Biochemist: Which surface does this nanobody cover on the TFIIS central domain of the mimivirus transcription factor S-II-related protein?

The target is: ISDKEREIVIEQLLEFFPKKKNCKDIEKGIYDFTKQYCKSDNSYLRLAQAIYIDCAKNIMFNLKDENNHTIKKIKKLIDKNKYNAYNLAFLNPEELNKDNWIKIIARKQMTEETLNQMATV

The starting nanobody is: QWQLVESGGGLVQAGGSLRLSCTASGFDLSYFNLGWYRQTAGNEREWVAFIGVYGDTEYADSVKGRFTISRDNAKNTVYLQMNSLKPEDTAVYYCATLLGLGRRVGSWGQGTPVTVSS

Here is the predicted structure of the unmutated complex.
């Protein structure tokens, strides 16, 4: 993944996020997610550019989706520095479901026992 | 390769204090929400403390007022200050990065054992 490709992604993210720092943090997340995904298998290294581009495209596709209420709420939190822009790249499709915001709020109010159960991976 | 390494565990008397450290190598901790967990033999890992990237903290009820989580991004390290230790605090302590919407563990450390004698 070249420095030129990374700058292009950062510039494209400026369409959605007014603070360039957040755009840089999102791109860093995409880059690190791709490296982590590919790190353990040399066959995945040849796919790294494709995975990087697909991750960037998926994020921007969701940001353009007027019916995705979950991503709109996350964007507002990023703009207000209440959600880490870097972590956007690590959201899976289930976390982008329109019910995910209710689950986030409920999770913060969950009991100690429930939090422990969700910490196992 | 991304690694988390805990240190600072050991044997301490009830009422004593320990400071655990967790240092990342290969990646920058400043981007992550972080947690401390603990595990006793035969049991699942139990959440202990949380610190967000903006400094917000949360604690399990069993450790509130006794434990303090902090981070030093310049040293790529998260800490757990454990005061007024009790025998029930005896466990292997793990640090973890938290991903996504703050509930998924991304990486675990190797663990550091803490024994609190009565």
């Amino acid at each position: 993944i070249s420095d030129k490709e990374r700058e292009i992604v950062i510039e494209q993210l400026l369409e959605f996020f007014p603070k360039k720092k957040n755009c840089k943090d999102i791109e860093k997340g995409i880059y690190d997610f791709t490296k982590q995904y590919c790190k353990s298998d040399n066959s995945y290294l040849r796919l790294a550019q494709a995975i990087y581009i697909d991750c960037a495209k998926n994020i921007m596709f969701n940001l353009k989706d007027e019916n995705n209420h979950t991503i709109k709420k996350i964007k507002k939190l990023i703009d207000k520095n209440k959600y880490n822009a870097y972590n956007l790249a690590f959201l899976n499709p289930e976390e982008l479901n329109k019910d995910n915001w209710i689950k986030i709020i409920a999770r913060k109010q969950m009991t100690e026992e429930t939090l422990n159960q969700m910490a196992t991976v | 390769q991304w690694q988390l390494v805990e240190s600072g565990g050991g044997l301490v008397q009830a009422g004593g204090s320990l400071r655990l450290s967790c240092t990342a190598s290969g990646f920058d901790l400043s981007y992550f929400n972080l947690g401390w967990y603990r595990q006793t033999a035969g049991n699942e890992r139990e959440w202990v403390a949380f610190i967000g990237v903006y400094g917000d903290t949360e604690y399990a009820d069993s450790v509130k007022g006794r434990f303090t989580i902090s981070r030093d991004n310049a040293k790529n390290t998260v800490y757990l200050q454990m005061n007024s230790l009790k025998p029930e605090d005896t466990a292997v302590y793990y640090c973890a990065t938290l991903l996504g919407l703050g509930r998924r563990v991304g990486s675990w450390g190797q663990g550091t054992p803490v024994t609190v004698s009565s």

Structural biologist: The modelled site spans several helices and their connecting loops, mainly from target T70 to K98, mixing hydrophobic, polar and charged side chains. Numbering runs sequentially along each chain. Structures and binding effects alike are computed by a model, not measured.

Biochemist: What does the first trial, Y54N in CDR2, do?

Structural biologist: The starting design, our baseline, has no reliable pose, so Y54 has no assignable partners. Predicted binding is about the same. The variant cannot be placed either, and the change is dropped.

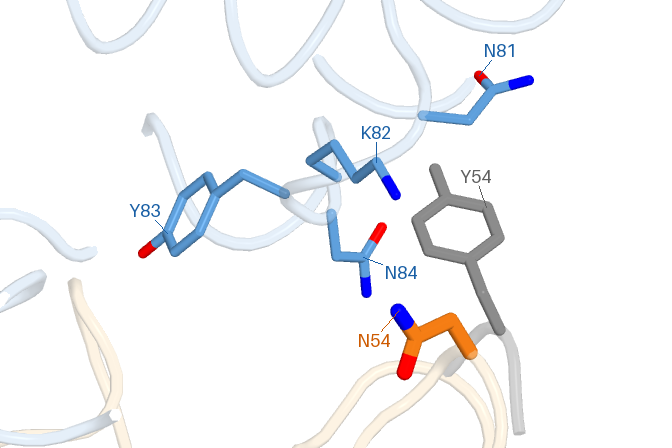
Y54N with target N81, K82, Y83 and N84, showing the old side chain in gray, the new in orange and target residues in blue. The close-ups each come from a single predicted structure, whose polar contacts are dashed; the text counts only contacts that most of the models share.

Biochemist: And L101D with R104Y, in CDR3?

Structural biologist: Neither original residue has dependable contacts. The pair is predicted to weaken binding and is set aside. The pose stays uncertain, and neither change can be blamed individually.

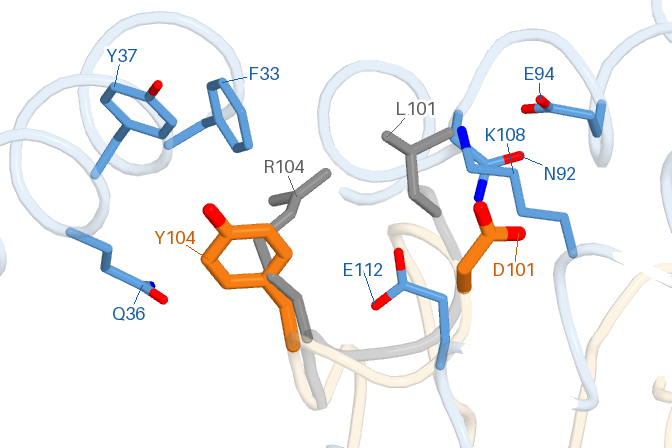
L101D and R104Y, with the old binder laid onto the new pose, near target residues including F33, Q36, Y37 and E94.

Biochemist: What about Y31L in CDR1?

Structural biologist: The partners of Y31 are likewise unknown. This is a predicted loss, with no trustworthy pose to explain it, so tyrosine stays.

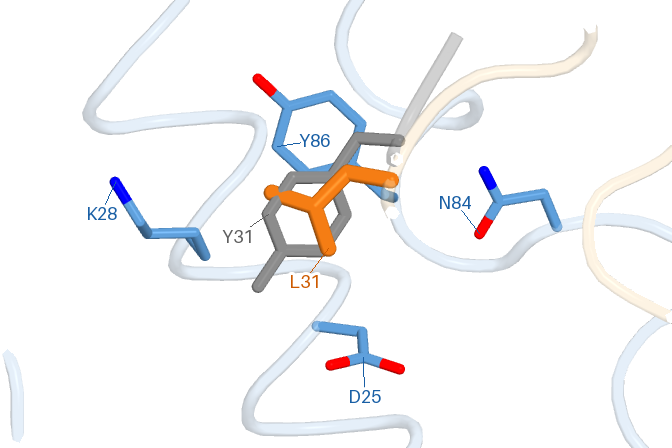
Y31L with target D25, K28, N84 and Y86.

Biochemist: How does R103D in CDR3 fare?

Structural biologist: R103 has no defined contacts. The change is expected to enhance affinity and becomes the baseline. A credible pose emerges, with D103 forming a salt bridge to target R107, although it also lies near the like-charged target E95. An acid here may help anchor the loop to a basic partner.

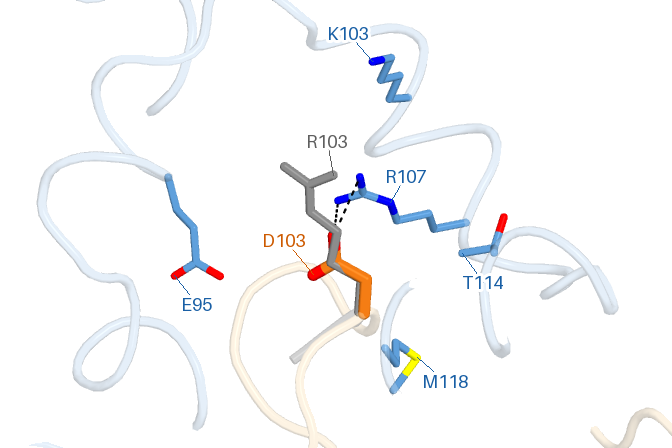
R103D with target E95, K103, R107, T114 and M118.

Biochemist: And V53S in CDR2?

Structural biologist: V53 rests against target N84. Predicted binding is stronger with serine, which is carried forward. S53 keeps that contact and adds a hydrogen bond to it, plausibly because a hydroxyl suits the polar amide. The pose shifts too: binder W2 meets target F90 and binder Y54 meets target N84, while hydrogen bonds from binder Y31 and Y54 disappear.

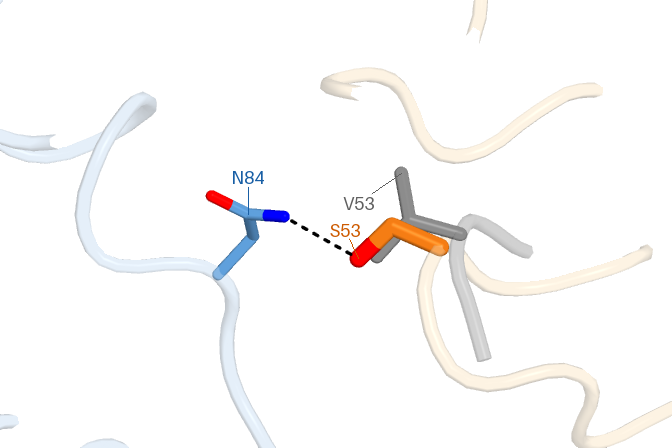
V53S with target N84.

Biochemist: What happens next door, with Y54D?

Structural biologist: Y54 lies along the target loop from N81 to N84. Predicted affinity hardly moves, so the baseline stands. D54 makes a salt bridge with target K82, and a shifted pose brings binder Y37 and E44 against target M110 and L115. These contacts may offset the lost aromatic packing.

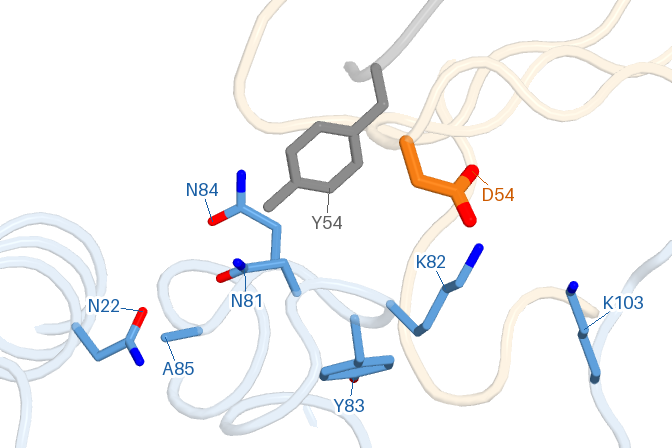
Y54D with target residues including N81, K82, Y83 and N84.

Biochemist: What does V105Q in CDR3 do?

Structural biologist: V105 makes no consistent contact with the target. Even so, the predicted loss is large, and valine stays. The variant has no reliable pose. Contacts don't explain this, though valine might support the loop's shape.

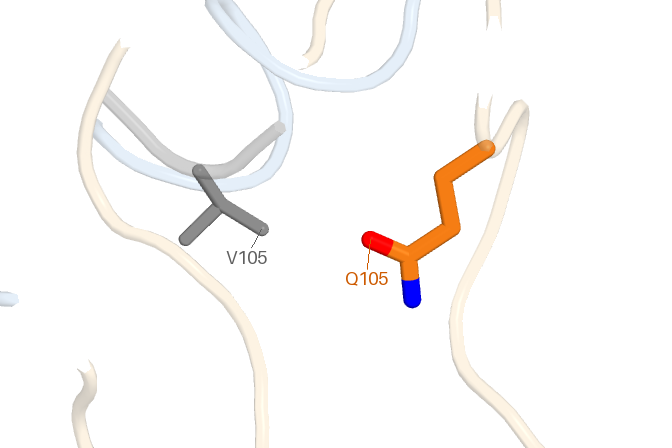
V105Q, with the old binder laid onto the new pose and no target residue close enough to draw.

Biochemist: And G102D together with D103R?

Structural biologist: G102 has no steady partner, while binder D103 now pairs with target K103 and remains near target E95. This variant is predicted to bind far more tightly and becomes the baseline. D102 forms a salt bridge with target K98, and the restored R103 makes no lasting contact. As the pose shifts, binder Y31 and L99 engage target N87, and binder L101 reaches target K73. The acid may be better placed at 102, but the trial does not separate the two changes.

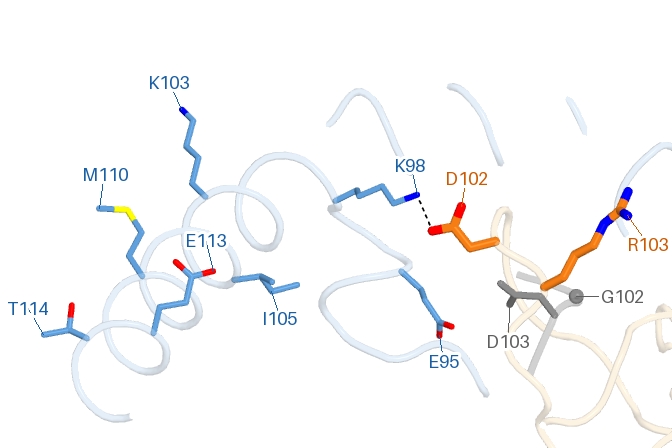
G102D and D103R with target residues including E95, K98 and K103.

Biochemist: What about L34M in CDR1?

Structural biologist: L34 has no regular contact with the target. Predicted binding is essentially unchanged, so leucine remains. Methionine has no steady partner either, and new contacts elsewhere, such as binder Y31 with target K28, bring no evident benefit.

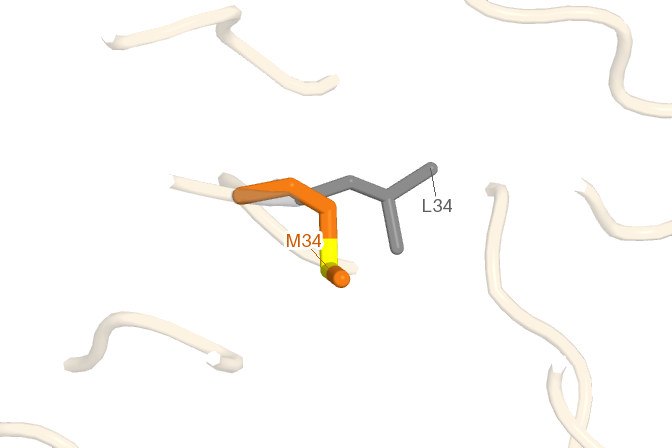
L34M, with no target residue close enough to draw.

Biochemist: How does Y54K compare with the baseline?

Structural biologist: Y54 still lines the target's N81 to N84 loop. Lysine is expected to reduce affinity sharply and is rejected. The binder can no longer be placed with confidence. Since aspartate is tolerated here, repulsion from target K82 seems a likelier cause than losing the ring alone.

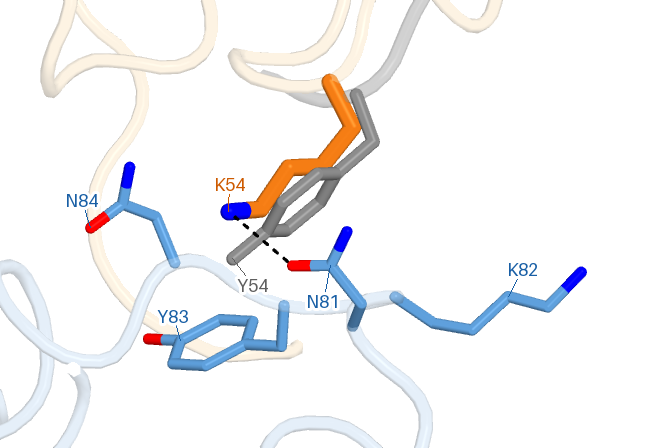
Y54K with target N81, K82, Y83 and N84.

Biochemist: And L101D on its own?

Structural biologist: L101 nestles against target K73 and I74. Predicted binding is much weaker, so leucine is kept. D101 hydrogen-bonds to target Y83 and, through its backbone, to target E95, but the pose moves, separating binder W2 from target F90 and binder Y31 and L99 from target N87. The new polar bonds apparently cannot replace hydrophobic packing.

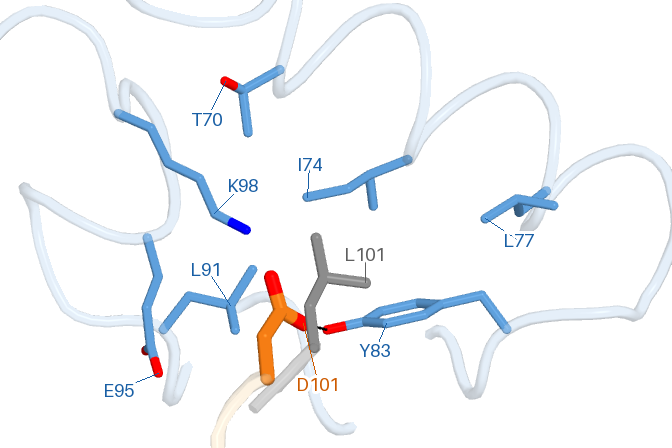
L101D with target residues including I74, L77, Y83 and E95.

Biochemist: What does N33D in CDR1 do?

Structural biologist: N33 only grazes target Y83. The change gives a predicted gain and joins the baseline. D33 touches that tyrosine just as lightly, so the contacts offer no explanation. Longer-range attraction to the target's many lysines is one possibility.

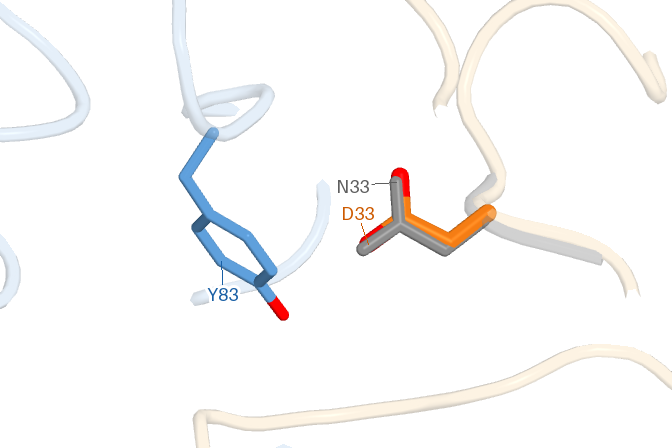
N33D with target Y83.

Biochemist: What about L101N?

Structural biologist: L101 again sits against target K73 and I74. Asparagine is predicted to weaken binding greatly and is not kept. It merely brushes target K73 and L77. Since neutral asparagine and charged aspartate both fare badly, the likely problem is losing a nonpolar side chain that fits against isoleucine and lysine's hydrocarbon stem.

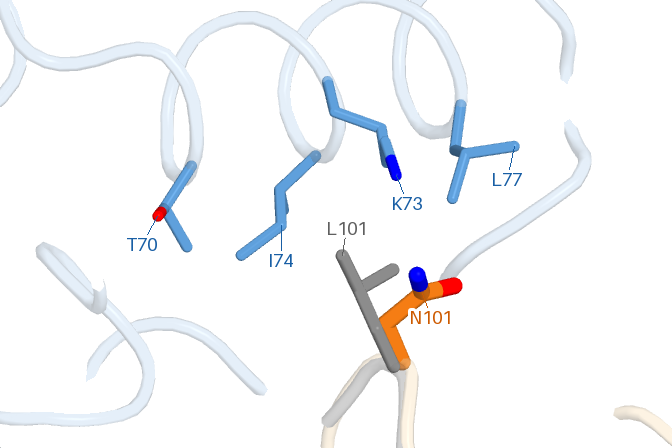
L101N with target T70, K73, I74 and L77.

Biochemist: And S53T combined with Y54D?

Structural biologist: In this baseline S53 only skims target N84, while Y54 covers target N81 to N84. Predicted affinity stays level, and the baseline holds. T53 presses against target N84 and D54 against target K82, while binder F32 and D33 gain packing with target N87 and Y83, respectively. The pair seems to trade one set of contacts for a comparable one.

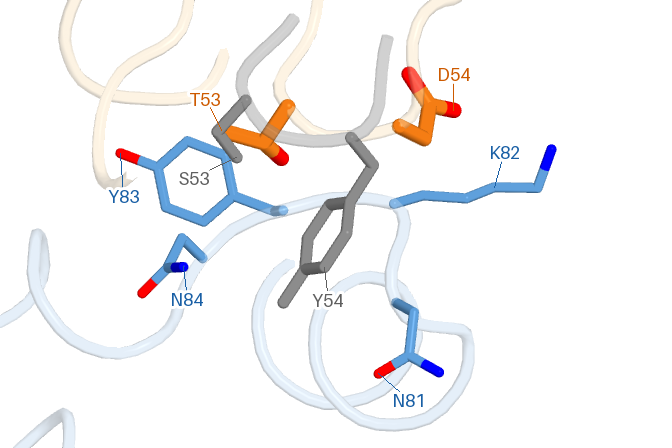
S53T and Y54D with target N81, K82, Y83 and N84.

Biochemist: Which design comes out best overall?

Structural biologist: The one carrying N33D, V53S and G102D, with binder position 103 back at arginine. It is predicted to bind far more tightly than the start, with a confidently modelled interface.

Its sequence is: QWQLVESGGGLVQAGGSLRLSCTASGFDLSYFDLGWYRQTAGNEREWVAFIGSYGDTEYADSVKGRFTISRDNAKNTVYLQMNSLKPEDTAVYYCATLLGLDRRVGSWGQGTPVTVSS

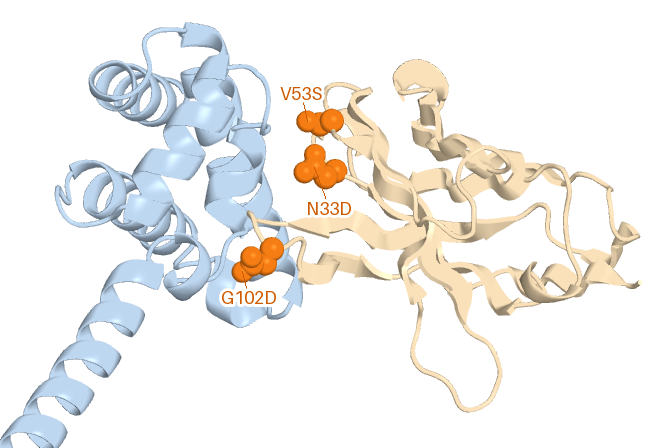
The whole final complex, with the target pale blue, the binder pale orange and side chains that differ from the start as orange spheres.

Biochemist: So what does this target want from a binder?

Structural biologist: The predictions favor a CDR3 that combines hydrophobic packing with matched charges. Binder L101 lies on target K73 and I74, and binder L99 on target N87 and F90. Binder D102 and R104 form salt bridges with target K98 and E95, respectively, and the backbone of binder G100 hydrogen-bonds to target Y83. Aromatics complete the interface: binder W2 on target Q36 and F90, binder Y31 and F32 on target Y86, and binder Y54 along the target loop around K82. Several of these roles rest on the modelled structure alone.

On the binder, the predictions also favor aspartate at 33 and a small hydroxyl-bearing residue at 53, and they accept tyrosine or aspartate at 54. They argue against lysine at 54, polar replacements for L101, and glutamine in place of V105, even though that valine has no steady contact with the target.